Designing a minibinder for a Nocardia PemK/MazF toxin

The target is a type II toxin-antitoxin system PemK/MazF family toxin from Nocardia.

Target sequence: MKRGEVWTCAPMRPSGEPMPGRRPVIVVSDTSVIDSPYRWLHVVPLHDSDPGHLLATKTAHGWANALEIHPVYRPWLTEAVGALTEHEAESLDARLRATVGL

Starting binder: MKKIKEKLKKSLNEILKAQDKLLDLFLNEAEKEGEDIPDEIFMKIMKIIGDASTITIKLFFRVDAIED

Here is the predicted structure of the unmutated complex.
């Protein structure tokens, strides 16, 4: 797993029973967190439609809204499905910086 | 001071370990309760634990980045 990869997020009970909210997400945690055994990662969810707003990034995998960054339980990231291009990753990074005023 | 940084990082690691125990406690109780905990409540509690834990790990890396 690397920063900028797209993974399927599949929420589930401890039993493994699926819960609502299955969707692709972009992993945006720092590399040192990703490479650790830490069980929480920051992600940006991907949507099928344009949220209509300046902090949204169009990618080959859908629309990423930088305002929706949130933690996810690492075991719910079940399958690698792709990665952002360098241009897509740069665009998302710029928007993430804008959300925190950096 | 490098010594102060190491003490803060050690304390933050203790907090991270306690948060991992809290997560395990919740997951174990949720497994026992099953559907008696609605999906919405389960997800809210997971989000609360996740938010707290990611703030703690963020503080750990900020302390580590302080120049000696």
């Amino acid at each position: 797993m690397k920063r900028g990869e797209v993974w399927t997020c599949a929420p589930m009970r401890p039993s493994g029973e699926p819960m609502p909210g299955r969707r692709p997400v972009i992993v945006v945690s720092d590399t040192s967190v990703i490479d650790s055994p830490y069980r929480w990662l920051h992600v940006v969810p991907l949507h099928d439609s344009d949220p209509g707003h300046l902090l949204a990034t169009k990618t080959a995998h859908g629309w990423a809204n930088a305002l929706e960054i949130h933690p996810v339980y690492r075991p719910w990231l079940t399958e690698a499905v792709g990665a952002l291009t360098e241009h897509e990753a740069e665009s998302l990074d710029a928007r993430l910086r804008a959300t925190v005023g950096l | 001071m490098k010594k102060i940084k190491e003490k803060l990082k050690k304390s933050l690691n203790e907090i991270l370990k306690a948060q991992d125990k809290l997560l395990d406690l919740f997951l174990n109780e949720a497994e026992k309760e099953g559907e008696d905990i609605p999906d919405e409540i389960f997800m809210k509690i997971m989000k609360i634990i996740g938010d707290a834990s990611t703030i703690t790990i963020k503080l750990f890396f900020r302390v580590d980045a302080i120049e000696d």

All structures and binding effects here are computed predictions; none has been measured.

1. Is L16M/G34W likely to harm binding? Result: No, it is likely neutral, so the starting design stays. In the binder's first helix, methionine takes over Leu16's packing against target Tyr38, one greasy side chain for another. In the connecting loop, Trp34 loses glycine's backbone hydrogen bond to target Arg13, apparently a dispensable link.

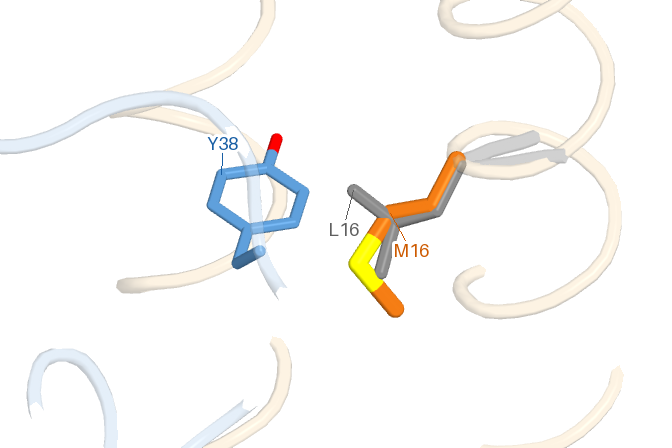
L16M beside target Tyr38, with the old side chain gray, the new one orange and target residues blue. Throughout, dashed lines are the polar contacts of just the one model drawn; only those that persist from model to model count as bonds in the text.

2. Is the D24R/M43F/M46I variant a weaker or stronger partner? Result: Much weaker, the prediction suggests, with no reliable binding position. Binder Asp24 had paired with target Arg39, which another arginine could repel. On the second helix, both methionines had touched target Trp76, and their stiffer replacements may fit poorly. Any of the three could be responsible.

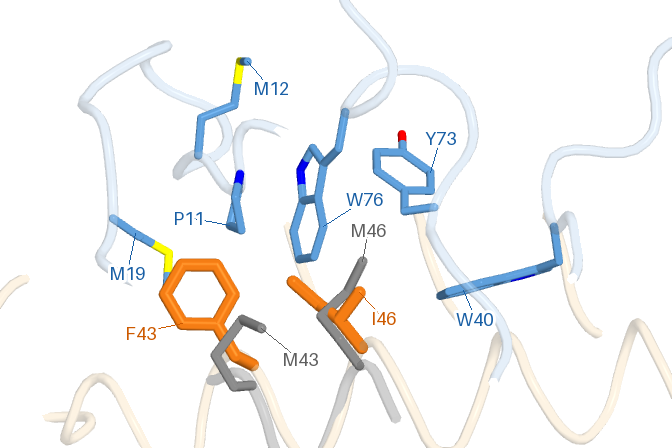
M43F and M46I overlaid on the earlier pose, near target Pro11, Met19, Trp40, Tyr73 and Trp76.

3. How does I57K/F61L affect the favourability of binding? Result: It goes up sharply in the prediction, making this the best design so far. Late in the binder's second helix, Lys57 packs against target Tyr38 as isoleucine did, while Leu61 only grazes target Ser32 and Val33, where phenylalanine had rested. Binder Ser53 gains a hydrogen bond to Tyr38. Lysine's long chain can lie along a ring with its charge in water, which may help, but the two changes share the credit.

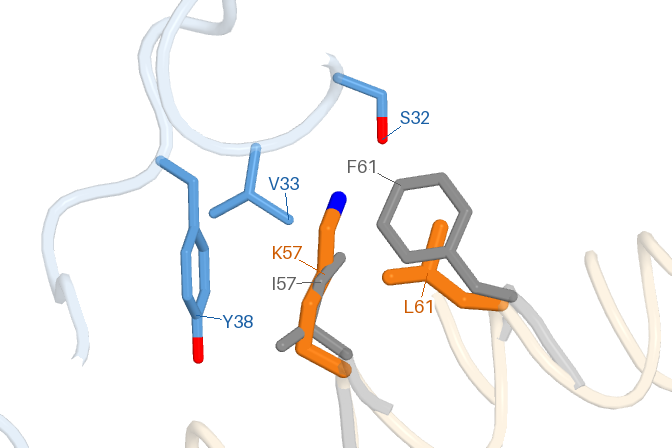
I57K and F61L with target Ser32, Val33 and Tyr38.

4. Is E35T/D39E likely to be harmful? Result: No, probably neutral, and neither change is kept. Thr35 removes a binder loop charge that sat near target Glu17. The longer Glu39 still packs against target Met19 and Pro20 but loses aspartate's salt bridge to target Arg13. Relieved repulsion and lost attraction may cancel, or both may be minor.

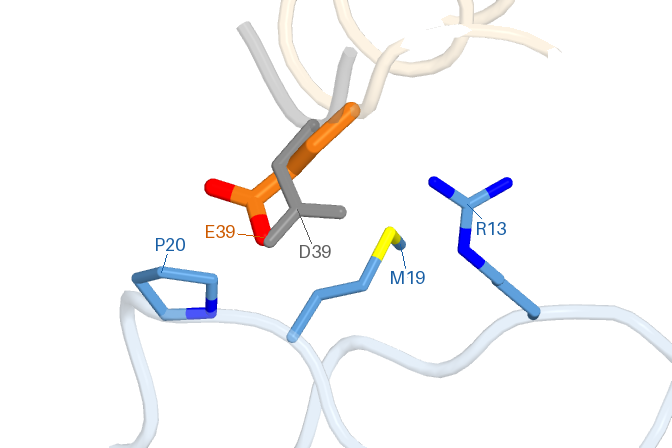
D39E with target Arg13, Met19 and Pro20.

5. Does F42I/M46R make a weaker or stronger partner? Result: Far weaker, it appears, and the model cannot place it with confidence. Binder Phe42 had covered target Pro14, Met19 and Trp76, while binder Met46 nestled among target Trp40, Tyr73 and Trp76. Shrinking one and charging the other plausibly disrupts this hydrophobic patch.

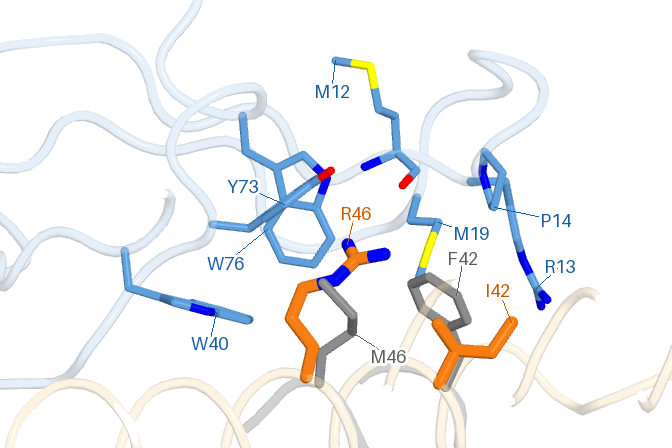
F42I and M46R overlaid on the earlier pose, near target Pro14, Met19, Trp40, Tyr73 and Trp76.

6. What does D24E/L27Q/D39E do to the favourability of binding? Result: It is predicted to drop steeply. Binder Gln27 keeps leucine's contact with target Pro14 and adds a hydrogen bond to target Tyr73, but the lengthened acids lose their salt bridges to target Arg39 and Arg13. Since D39E was tolerated in variant 4, suspicion falls on the other changes, or on losing both bridges together.

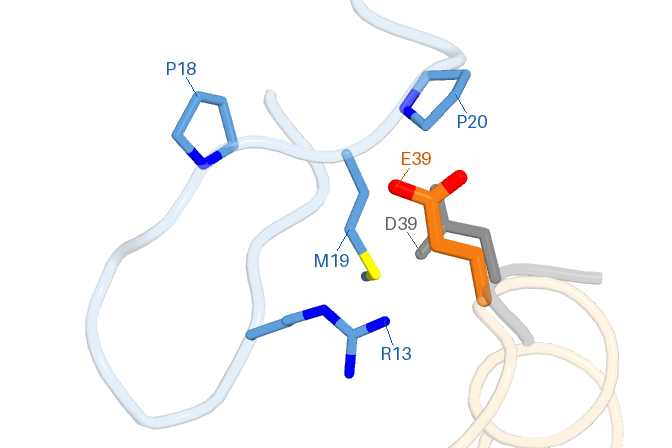
D39E with target Arg13, Pro18, Met19 and Pro20.

7. Is E31T/F42H/K47L likely to hurt binding? Result: Yes, likely very harmful. Binder Thr31 still touches target Pro14, and Leu47 makes a new contact with target Pro71. However, His42 retains only Met19 of phenylalanine's three target partners. A smaller, more polar ring probably covers this patch poorly, though it is not tested alone.

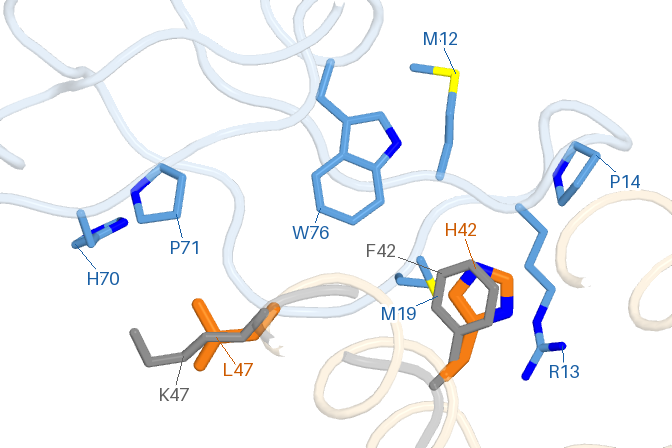
F42H and K47L with target Pro14, Met19, Pro71 and Trp76.

8. Is the F42W/L61M variant a weaker or stronger partner? Result: Apparently neither, by the prediction, so it is set aside. Binder Trp42 keeps target Pro14, Met19 and Trp76 and also reaches Arg13, while Met61 settles against target Asp30 and Val33. There seems to be room for a larger ring, but no evident reward.

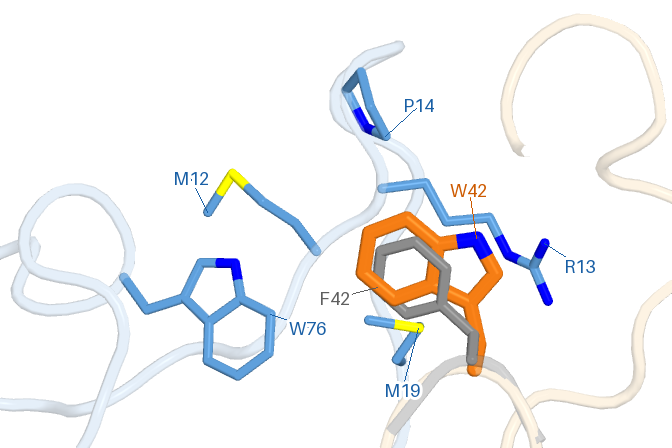
F42W with target Arg13, Pro14, Met19 and Trp76.

9. How is the favourability of binding affected by E31D/D51T/L59A? Result: It goes up in the prediction, and all three changes join the best design so far. Binder Asp31 touches target Pro14 as glutamate did, Thr51 skims target Pro71 as aspartate did, and position 59 has no lasting target contact either way. The contacts do not explain the gain.

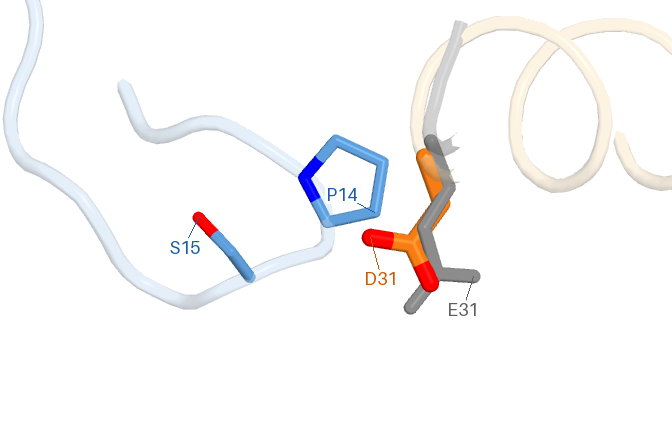
E31D with target Pro14 and Ser15.

10. Is D20Y/S53Y likely to damage binding? Result: Yes, likely severely, with no dependable arrangement of the complex. Binder Asp20 had only brushed target Arg39, but Ser53 had hydrogen bonded to target Tyr38, including through the backbone. Two bulky rings may crowd a spot where small polar residues let the chains approach.

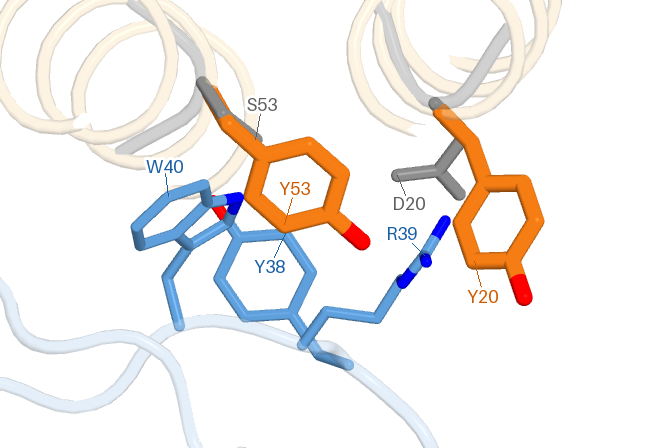
D20Y and S53Y overlaid on the earlier pose, near target Tyr38, Arg39 and Trp40.

11. Does D24T/F42L make a weaker or stronger partner? Result: Neither, the model suggests, and the best design so far stands. Binder Thr24 trades the salt bridge to target Arg39 for a hydrogen bond, while binder Asp20 picks up the bridge. Leu42 contacts target Arg13 and Met19, giving up Pro14 and Trp76. An aromatic ring thus seems optional here, at least with Arg39 still well partnered.

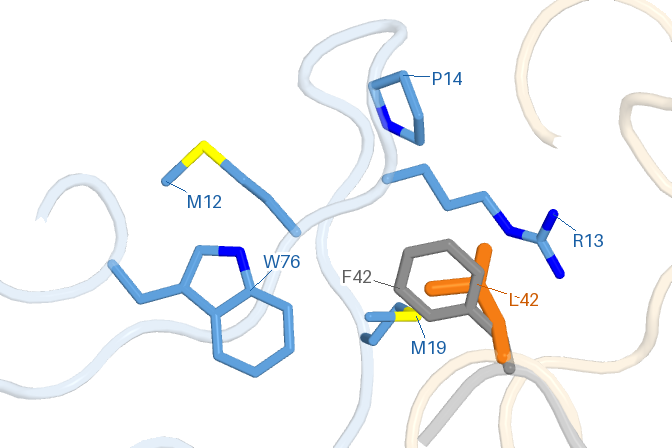
F42L with target Arg13, Pro14, Met19 and Trp76.

12. What happens to the favourability of binding with D20Y/G50V? Result: The prediction has it falling sharply, with no trustworthy placement of the binder. Binder Gly50 had lain just within reach of target Trp40 and Pro71, where valine's branches may not fit. But D20Y, beside target Arg39, also appears in variant 10 and could explain both losses.

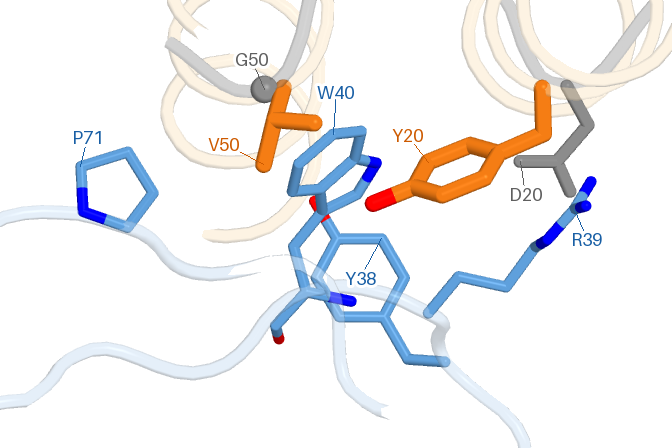
D20Y and G50V overlaid on the earlier pose, near target Tyr38, Arg39, Trp40 and Pro71.

13. Is I37L/P38S/I66L likely to be harmful? Result: No, likely neutral, and nothing is carried forward. Binder loop residue 37 hydrogen bonds to target Arg13 through the backbone, which leucine does as well as isoleucine. Ser38, like proline, hardly meets that arginine, and position 66 has no consistent target contact.

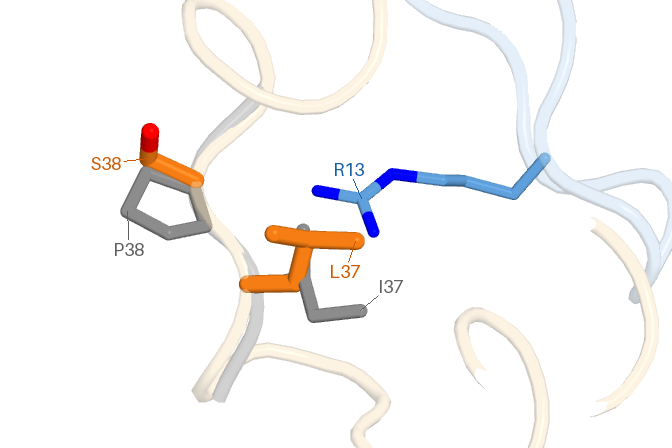
I37L and P38S beside target Arg13.

14. Is the T51L/K57W variant a weaker or stronger partner? Result: Much weaker, according to the prediction. Binder Leu51 still only grazes target Pro71, Trp57 packs against target Tyr38 as lysine did, and binder Asp20 even gains bonds to target Arg39. The contacts offer no explanation, though both improvements so far included a polar residue at one of these positions.

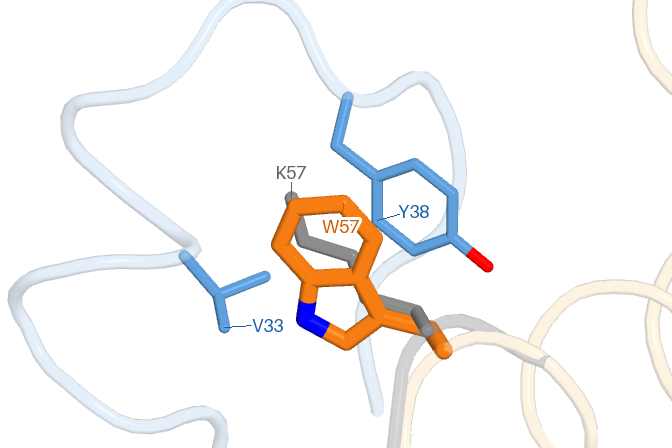
K57W with target Val33 and Tyr38.

15. How does D39E/F42V affect the favourability of binding? Result: It is expected to go down. Binder Glu39 again loses the salt bridge to target Arg13, and Val42 reaches only target Met19. Binder Ala30 newly touches target Pro14, apparently without making up the difference. With D39E tolerated in variant 4, the short valine is the likelier cause.

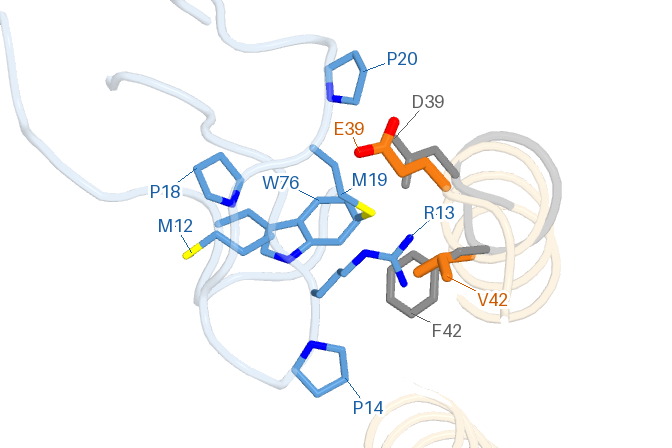
D39E and F42V with target Arg13, Pro14, Met19, Pro20 and Trp76.

16. Is D31E/P38N likely to impair binding? Result: No, likely neutral, so neither change is adopted. Binder Glu31 rests on target Pro14 just as aspartate did, and Asn38 stays at the fringe of target Arg13. Restoring glutamate has no evident cost, hinting that variant 9 owed more to its other changes.

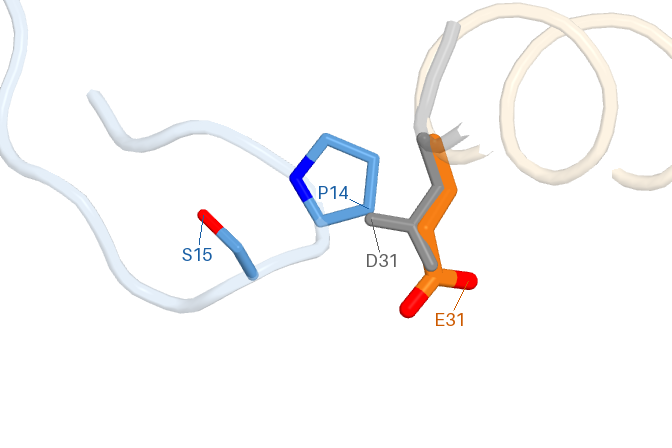
D31E with target Pro14 and Ser15.

17. Does I37L/P38S/R62K make a weaker or stronger partner? Result: Apparently neither in the model, and it is not kept. The binder loop behaves as in variant 13, preserving its backbone hydrogen bond to target Arg13. Lys62 keeps arginine's positive charge and likewise finds no steady partner on the target.

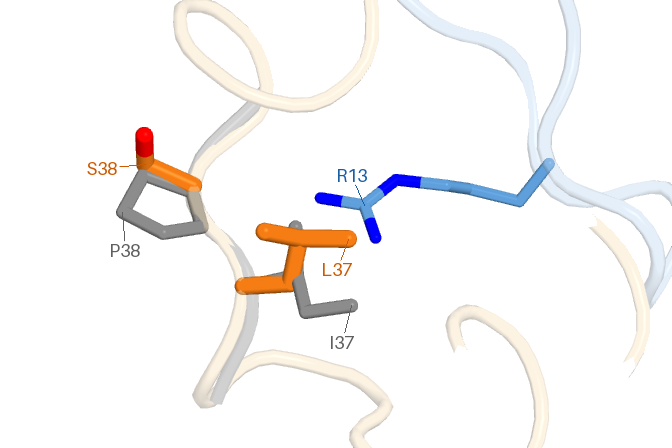
I37L and P38S with target Arg13.

The best design overall is variant 9, carrying E31D/D51T/I57K/L59A/F61L. It is predicted to bind far better than the starting design, with a confidently modelled interface.

Final binder: MKKIKEKLKKSLNEILKAQDKLLDLFLNEADKEGEDIPDEIFMKIMKIIGTASTITKKAFLRVDAIED

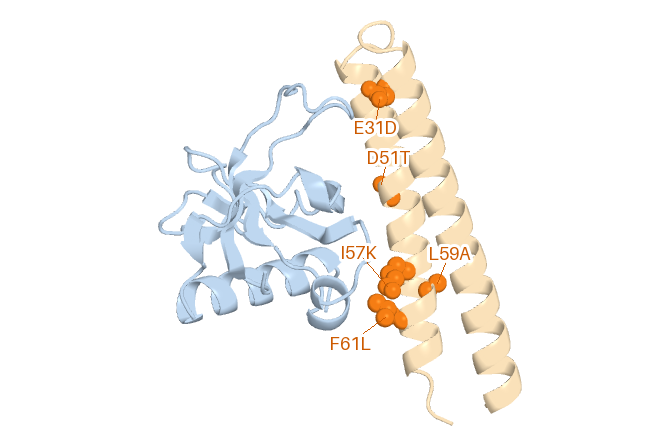
The final complex, with the target pale blue, the binder pale orange and side chains that differ from the start as orange spheres.

So what does this target want? The predictions favor a hydrophobic centre, with binder Leu23, Phe42, Met43, Met46 and Ile49 covering target Met19, Trp40, Tyr73 and Trp76, and Leu27 against target Pro14. Position 42 seems to need a sizeable nonpolar side chain: phenylalanine, tryptophan and leucine are tolerated, while variants with histidine, valine or isoleucine fare worse, always alongside other changes. Both variants that replace Met46 lose heavily.

Around that centre, they favor polar partners for the target's arginines: aspartate or threonine at binder position 24 for Arg39, and Asp39 and the loop backbone for Arg13, although individual links to Arg13 can be spared. Target Tyr38 is well served by hydrogen bonds from binder Ser53 and Thr54 and packing from Lys57. The two gains come with Lys57 plus a less bulky residue at 61, and with Thr51 plus Asp31 and Ala59.

Binder positions 37, 38, 62 and 66 accept the modest swaps tried. The predictions argue against a charge at 46, arginine or glutamate at 24, and added bulk at 20, 50, 51, 53 or 57, though each warning comes from changes made in combination.